# Minibinder mutations against mouse thioredoxin domain-containing protein 2

The starting design is a 91-residue minibinder that rests two helices against the thioredoxin domain of mouse thioredoxin domain-containing protein 2.

Target sequence: LGLGAEIETLEEGLVRVIKDKEEFEEVLKDAGEKLVAVDFSAAWCGPCRMMKPLFHSLSLKHEDVIFLEVDTEDCEQLVQDCEIFHLPTFQFYKNEEKVGEFSGALVGKLERSISELK

Starting design: GLNLTPNQKEAVKRALRKIKELKREQIPESAKAQKEAVRRFKRENPGASREAIERGKEGRRRFYAASLLEFMASIVKEEFEKAEEADAAEQ

The predicted pose of the binder on its target:
């Protein structure tokens, strides 16, 4: 009985999976001045998979920040438009403009970027 | 001419170990992803020429390689940051 509830505690509901460029642009517009944190990843990318639990945890801690995930295998238009040349890459937006970016599985930097840019 | 502190030398050793582990896991994963991407491309583009298929494969290989190199760079940066903090604590 209790094991079922524990399995559901790590939900994906606060990290929005972006399906295409149009959805991405709409989210950025709707977010306004809120910080939007974007995780560009792919299933083949081991370091990307290792960062997902942290990204999810931060989405729970920072309810005033919008957290997005983009699968670069599914969203080639976004990869080109956002100038993603390697993975993992994290980008940060406010008012539809990029205000920060870094690449690599850098736990401290991800947390610091969100805190400093929000 | 590279002068490394003892903590920086240890950081290099840790980084090399992590990079070796990363490559062991990442190279097979990207090769698998390449095969799946090619299969999907052929399915979605049944008339595609051999040249078009090879161009797509080349582009994906470059993206996978750049990603691997970037994560390696991140490992090095993280390990040297730890060494810098350790050096500062020791004066």
């Amino acid at each position: 009985l209790g094991l079922g509830a524990e399995i559901e505690t790590l939900e994906e509901g606060l990290v929005r999976v972006i399906k295409d460029k149009e959805e991405f642009e709409e989210v950025l517009k709707d977010a306004g001045e809120k910080l939007v944190a974007v995780d560009f990843s792919a299933a083949w990318c081991g370091p990307c998979r290792m960062m997902k639990p942290l990204f999810h945890s931060l989405s729970l801690k920072h309810e005033d920040v919008i957290f997005l995930e983009v699968d670069t295998e599914d969203c080639e238009q976004l990869v080109q438009d956002c100038e993603i040349f390697h993975l993992p890459t994290f980008q940060f937006y406010k008012n539809e403009e990029k205000v920060g970016e870094f690449s690599g599985a850098l736990v401290g930097k991800l947390e610091r970027s969100i805190s400093e840019l929000k | 001419g590279l002068n490394l502190t003892p903590n920086q030398k240890e950081a290099v050793k840790r980084a090399l170990r992590k990079i070796k582990e990363l490559k062991r896991e990442q190279i097979p994963e990207s090769a698998k992803a390449q095969k799946e991407a090619v299969r999907r491309f052929k399915r979605e583009n049944p008339g595609a020429s051999r040249e078009a298929i090879e161009r797509g494969k080349e582009g994906r290989r470059r993206f996978y390689a750049a990603s691997l190199l970037e994560f390696m760079a991140s490992i090095v940066k993280e390990e040297f940051e730890k060494a810098e903090e350790a050096d500062a604590a020791e004066q």

Binder helix 1 lies over the target's Trp44, Gly46 and Pro47 and extends to its acidic Glu73 and Asp74. Helix 2 also meets target Trp44, forms salt bridges with Glu73 and Glu76, and runs along the loop from Ile84 to Leu87 toward Ser103 and Ala105.

Every structure and binding outcome here comes from computation rather than experiment. Each mutant is built from and compared with the reference, the best design so far, which is initially the starting design.

## Phe63Ile

Binder Phe63, on helix 2, nestles between target Trp44 and the loop of Ile84, Phe85, His86 and Leu87. With isoleucine here, predicted binding is far weaker, and the mutation is dropped. The mutant cannot be placed reliably on the target. A smaller, branched side chain probably fails to fill the space that the flat ring occupies.

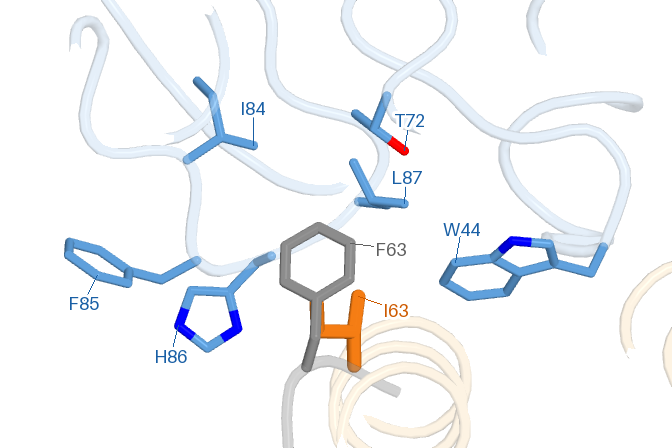
Phe63Ile, with the old side chain in gray, the new one in orange, and target residues including Trp44, Phe85 and His86 in blue. Each close-up shows one of several predicted models, with close polar atoms joined by dashes; a bond that most other predictions lack is treated as absent in the text.

## Leu22Tyr, Ala33Ser and Ala66Leu

On binder helix 1, Leu22 touches target Pro47 and Ala33 touches target Trp44; on helix 2, Ala66 meets target His86. The triple mutant underperforms in silico and is set aside.

Ser33 and Leu66 keep the old contacts, and Ser33 adds a hydrogen bond to target Glu73. However, Tyr22 finds no lasting partner, and binder Gln26 loses its hydrogen bonds to the backbone of target Trp44 and Gly46. Those losses may outweigh the gain, though no single mutation can be blamed.

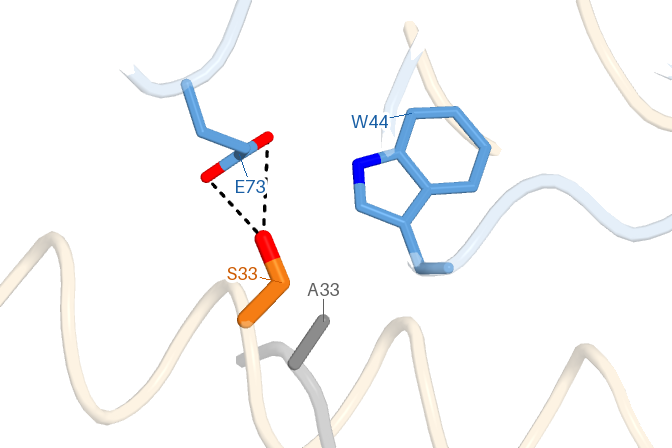
Ala33Ser beside target Trp44 and Glu73.

## Arg40Asn, Ser67His and Ser74Tyr

Binder Arg40, on helix 1, hydrogen-bonds to the backbone of target Glu73 and forms a salt bridge with Asp74. On helix 2, Ser67 sits against target Trp44, His86 and Leu87, bonding to the Leu87 backbone, while Ser74 grazes target Gly104, Ala105 and Leu106. Replacing all three makes predicted binding much weaker, so the reference stands.

No dependable bound arrangement emerges. Crowding at either serine and the loss of arginine's reach and charge are all plausible causes.

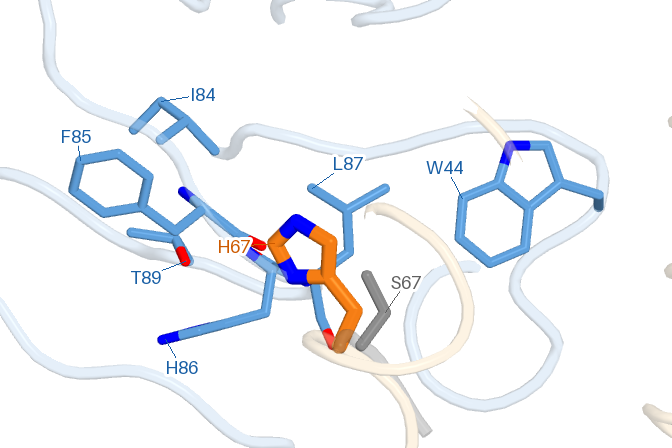
Ser67His overlaid on the reference pose, near target Trp44, His86 and Leu87.

## Glu29Tyr, Ala33Tyr and Tyr64Leu

The binder's Glu29 and Ala33 on helix 1 and Tyr64 on helix 2 all lean on target Trp44. This mutant underperforms heavily in silico and is not kept. Its position on the target is uncertain. Reshaping so much of the tryptophan's surroundings may spoil the fit around its indole ring, but the individual effects cannot be separated here.

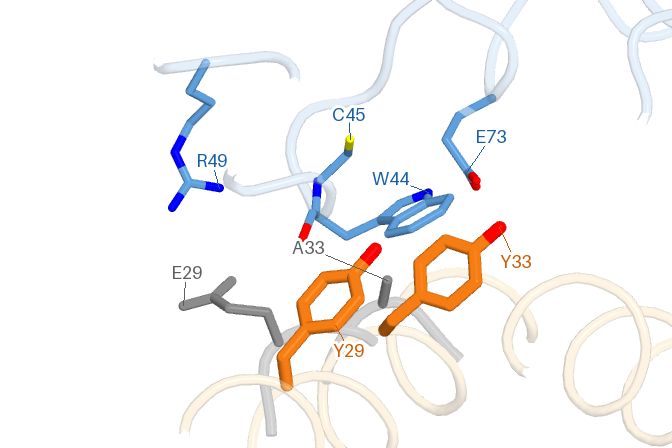
Glu29Tyr and Ala33Tyr overlaid on the reference pose, with target Trp44, Cys45, Arg49 and Glu73.

## Lys77Glu

Lys77, on binder helix 2, has no consistent contact with the target. Reversing its charge gives stronger predicted binding, and this mutant becomes the reference.

Glu77 rests against target Leu106, presumably through the nonpolar stem of its side chain. That added packing may account for the gain, although the contacts do not show why a negative charge would help.

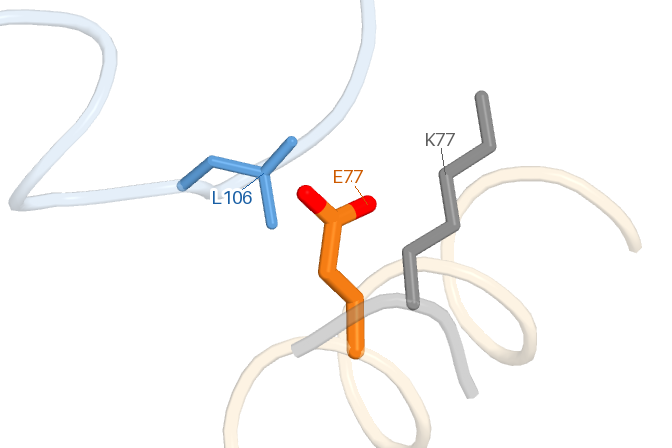
Lys77Glu next to target Leu106.

## Arg60His

Binder Arg60 reaches from helix 2 to form salt bridges with target Glu73 and Glu76. The histidine mutant underperforms by a wide margin in silico, so arginine stays. His60 makes no sustained contact with the target. Histidine is shorter and mostly uncharged at neutral pH, which likely makes it a poor partner for this acidic patch.

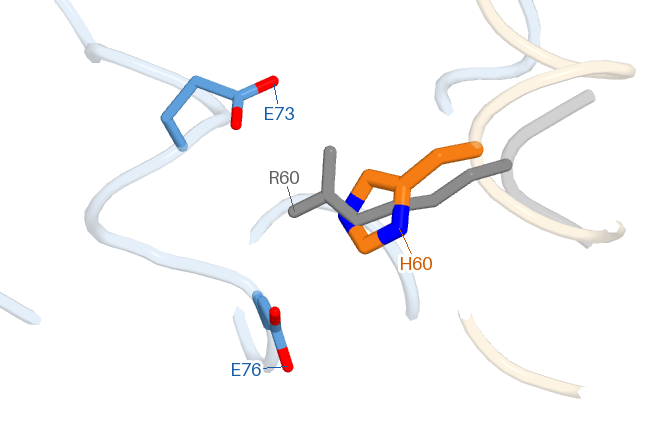
Arg60His with target Glu73 and Glu76.

## Tyr64Leu

Binder Tyr64, which lies against target Trp44, now changes to leucine on its own. Predicted binding is far weaker, and the tyrosine is retained.

The prediction settles on no trustworthy complex, perhaps because leucine cannot offer the tryptophan a broad aromatic surface. This mutation could therefore explain the earlier triple mutant that contains it, leaving the effects of Glu29Tyr and Ala33Tyr unknown.

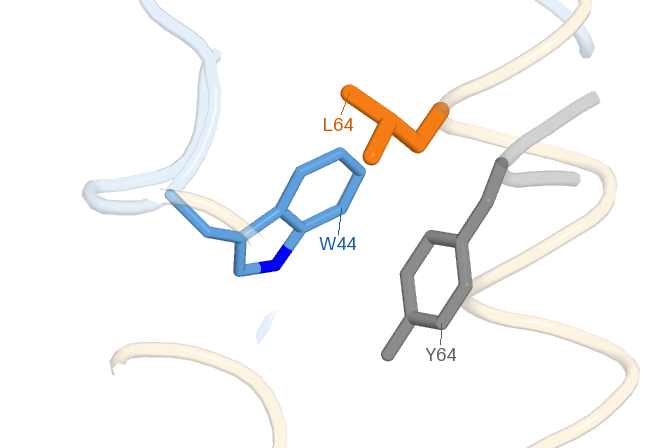
Tyr64Leu beside target Trp44.

## Glu70Val

In the current reference, Glu70 on binder helix 2 touches target His86, Ser103 and Gly104. Valine outperforms it in silico and joins Glu77 in the reference.

Val70 still meets target His86 and Ser103, though no longer Gly104. A compact nonpolar group probably suits this spot because it can be covered without the cost of stripping water from a carboxylate.

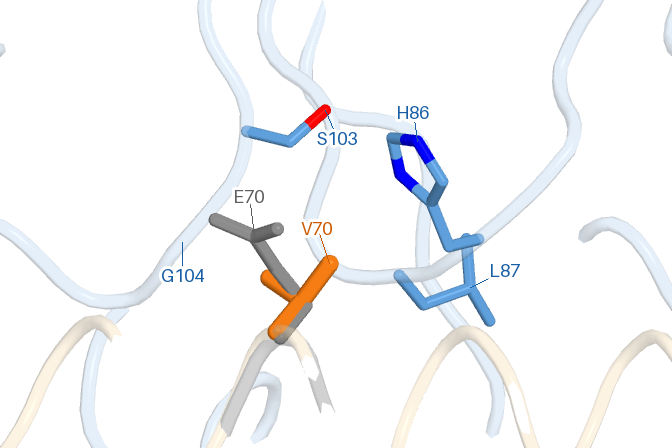
Glu70Val among target His86, Leu87, Ser103 and Gly104.

## Phe71Gly

Binder Phe71, on helix 2, contacts target Cys45, Pro47, Leu87 and Pro88, and glycine removes its side chain entirely. Predicted binding is stronger, making this the new reference.

Gly71 only brushes target Pro47, but contacts change along binder helix 1: Glu25 gains a salt bridge with target Arg49, and Gln26 and Glu29 gain packing against target Trp44. In exchange, binder Gln26 loses its bond to the Trp44 backbone, and binder Ser74 leaves target Leu106. One reading is that the ring, despite its own contacts, keeps helix 1 from seating well.

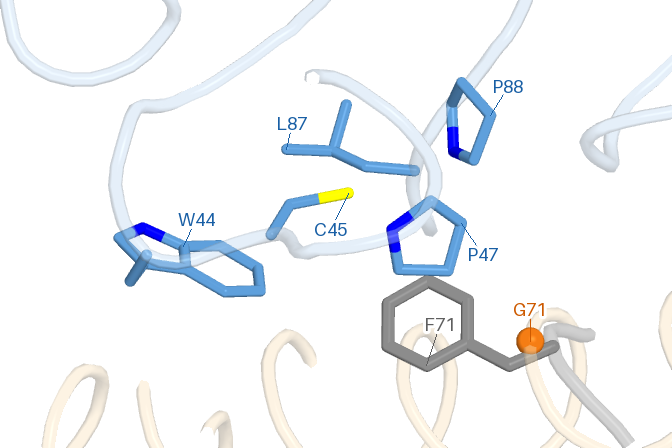
Phe71Gly with target Cys45, Pro47, Leu87 and Pro88.

## Leu22Met

Methionine replaces binder Leu22, the helix 1 residue resting on target Pro47. Predicted binding is essentially unchanged, and the reference keeps leucine. Met22 covers the same proline, while binder Gln26 picks up target Cys45 and binder Ser74 regains target Leu106. The two similarly sized hydrophobic side chains appear to do the same job.

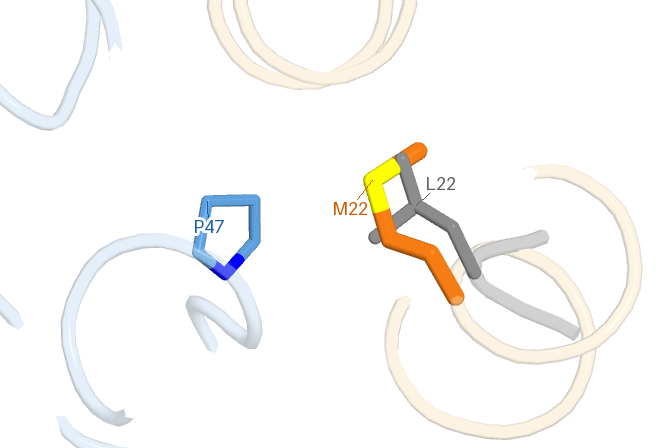
Leu22Met beside target Pro47.

## Val70Glu

Binder Val70, in contact with target His86 and Ser103, returns to glutamate, this time with Gly71 as its neighbor. The mutant underperforms in silico, so valine remains.

Glu70 keeps those contacts, touches target Gly104 and hydrogen-bonds to its backbone. Binder Glu81 gains a salt bridge with target Arg112, and binder Ser74 trades target Ala105 for Leu106. The added polar bonds apparently do not repay the cost of partly burying a charge, in line with the earlier comparison at this position.

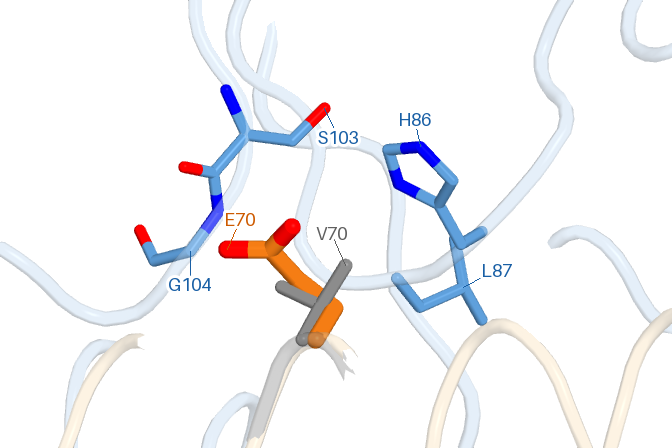
Val70Glu with target His86, Leu87, Ser103 and Gly104.

## Glu25Tyr

Glu25, on binder helix 1, forms a salt bridge with target Arg49. The tyrosine mutant performs about level with the reference in silico and is not adopted.

Tyr25 lies against target Trp44, Gly46 and Arg49, hydrogen-bonding to Arg49 and the Ala43 backbone. Binder Gln26 also reaches target Cys45. These interactions may roughly offset the lost charge pair.

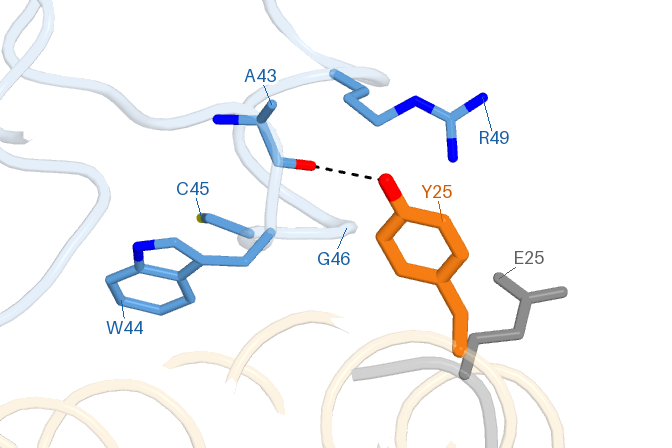
Glu25Tyr near target Ala43, Trp44, Gly46 and Arg49.

## Ser74Tyr

Binder Ser74 now sits against target Gly104 and Ala105 and hydrogen-bonds to the Ala105 backbone. With tyrosine in its place, predicted binding is much weaker, and serine is kept.

Tyr74 bonds instead to the backbone of target Ser103 and touches Gly104 and Leu106. Binder Val70 loses target Ser103, and binder Glu77 and Glu78 lose target Leu106, suggesting that the ring wedges this end of helix 2 away. Gains elsewhere, from binder Arg40 to the target's Glu73 backbone and from binder Phe63 to target Thr72, do not compensate.

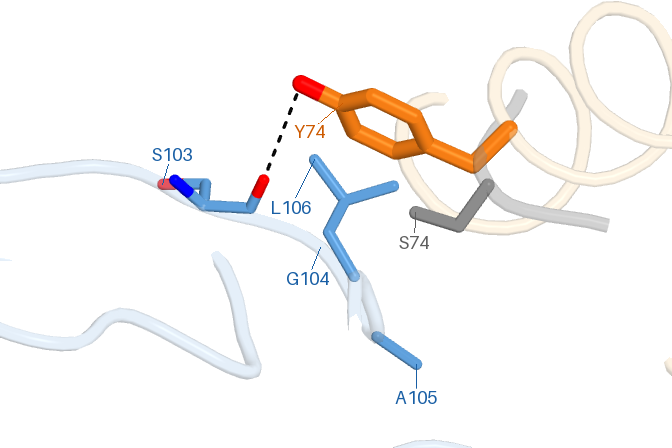
Ser74Tyr alongside target Ser103, Gly104, Ala105 and Leu106.

## Ser67Leu

Binder Ser67 lies among target Trp44, His86 and Leu87, with a hydrogen bond to the Leu87 backbone. Leucine here underperforms severely in silico and is discarded. No binding mode is predicted with confidence. The site probably has little room for a larger residue, and a leucine side chain cannot hydrogen-bond.

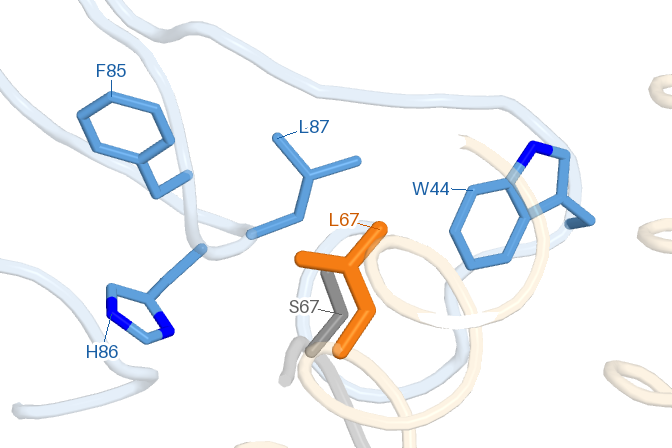
Ser67Leu among target Trp44, Phe85, His86 and Leu87.

## Gln26Val, Ser67Phe and Ser74Lys

Each of these binder residues hydrogen-bonds to the target's backbone: Gln26 at Gly46, Ser67 at Leu87 and Ser74 at Ala105. Gln26 and Ser67 also flank target Trp44. Predicted binding is far weaker for the triple mutant, leaving the reference unchanged.

The complex is too uncertain for new contacts to be read. Lost backbone bonds and added bulk would fit the single mutants at positions 67 and 74, but the contribution of Gln26Val is unknown.

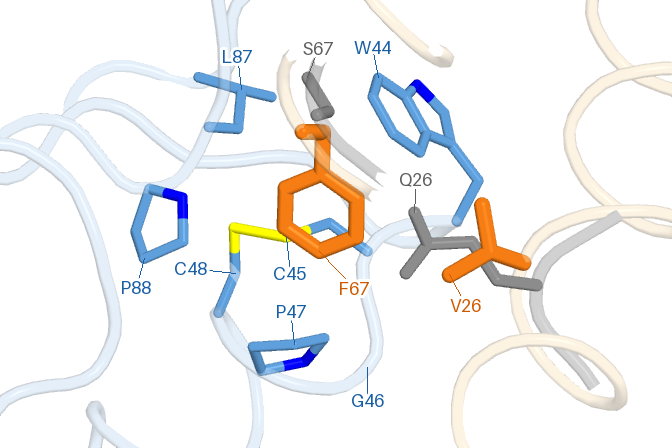
Gln26Val and Ser67Phe overlaid on the reference pose, with target Trp44, Gly46, Pro47 and Leu87.

## Gly56Tyr, Glu58Arg and Glu78Thr

On binder helix 2, Gly56 and Glu58 have no regular target partners, while Glu78 touches target Leu106 and bonds to the Val107 backbone. The combination outperforms the reference in silico, and all three mutations are carried forward.

Tyr56 rests on target Glu76 and hydrogen-bonds to it, Arg58 finds no stable contact, and Thr78 only skims target Ala105 and Leu106. The binder also gains a hydrogen bond from Arg40 to the target's Glu73 backbone, plus packing of Phe63 against target Thr72 and Ser74 against target Leu106. Better coverage of the acidic patch is a plausible cause, but no mutation is tested alone.

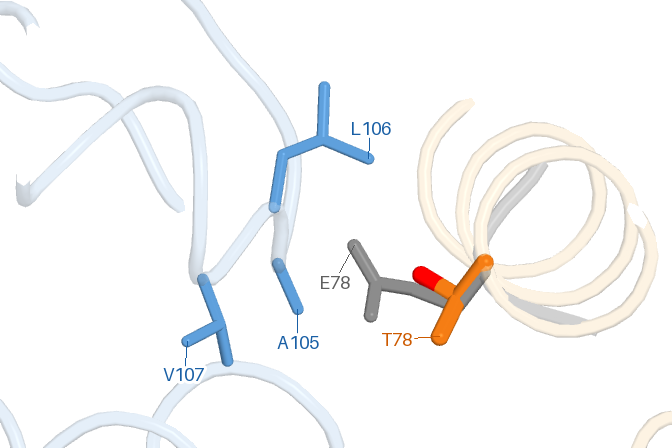
Glu78Thr near target Ala105, Leu106 and Val107.

## Glu25Gly, Tyr56Gln and Ala66Val

The binder's Glu25 pairs with target Arg49, its Tyr56 engages target Glu76, and its Ala66 touches target His86. Changing them together yields weaker predicted binding, so the reference holds.

Gly25 loses the salt bridge, Gln56 scarcely reaches target Glu76, and Val66 stays on target His86. Binder Phe63 and Ser74 give up target Thr72 and Leu106, respectively. The loss of polar contacts may explain the decline, though an effect of the bulkier valine cannot be excluded.

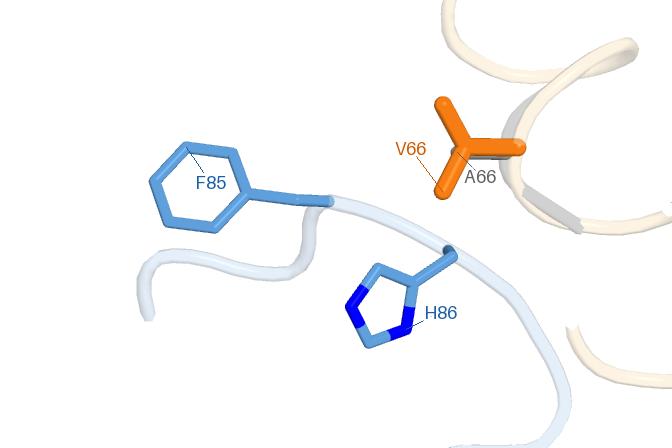
Ala66Val beside target Phe85 and His86.

## The final design and what the predictions favor

The best design carries Gly56Tyr, Glu58Arg, Glu70Val, Phe71Gly, Lys77Glu and Glu78Thr. Its predicted binding is far stronger than that of the starting design, and its interface is modelled with confidence.

Final design: GLNLTPNQKEAVKRALRKIKELKREQIPESAKAQKEAVRRFKRENPGASREAIERYKRGRRRFYAASLLVGMASIVETEFEKAEEADAAEQ

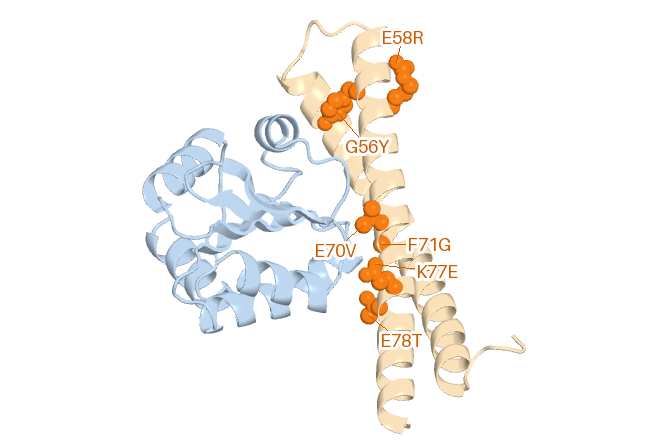
The final complex, with the target in pale blue, the binder in pale orange and the side chains that differ from the start as orange spheres.

The predictions favor a binder that surrounds target Trp44 and covers the neighboring Ile84 to Leu87 loop. Aromatic Phe63 and Tyr64 and the small, hydrogen-bonding Ser67 form the binder's central contacts, while its Gln26, Glu29, Ser30 and Ala33 meet the tryptophan from helix 1.

Around this center, the target's Glu73 and Glu76 are best matched by a long, positive side chain at binder position 60, accompanied by Arg40 and Tyr56. Along the target's Ser103 to Leu106 stretch, the preferred binder residues are nonpolar Val70, small Ser74 bonded to the backbone, and Glu77. The edge of helix 1 is more tolerant: leucine or methionine at 22 suits target Pro47, and glutamate or tyrosine at 25 suits target Arg49.

The predictions argue against branched aliphatic replacements at binder positions 63 and 64, histidine at 60, glutamate at 70 and bulky residues at 67 and 74. At 71 they prefer glycine to phenylalanine, probably because leaving room there lets the rest of the binder fit the target better.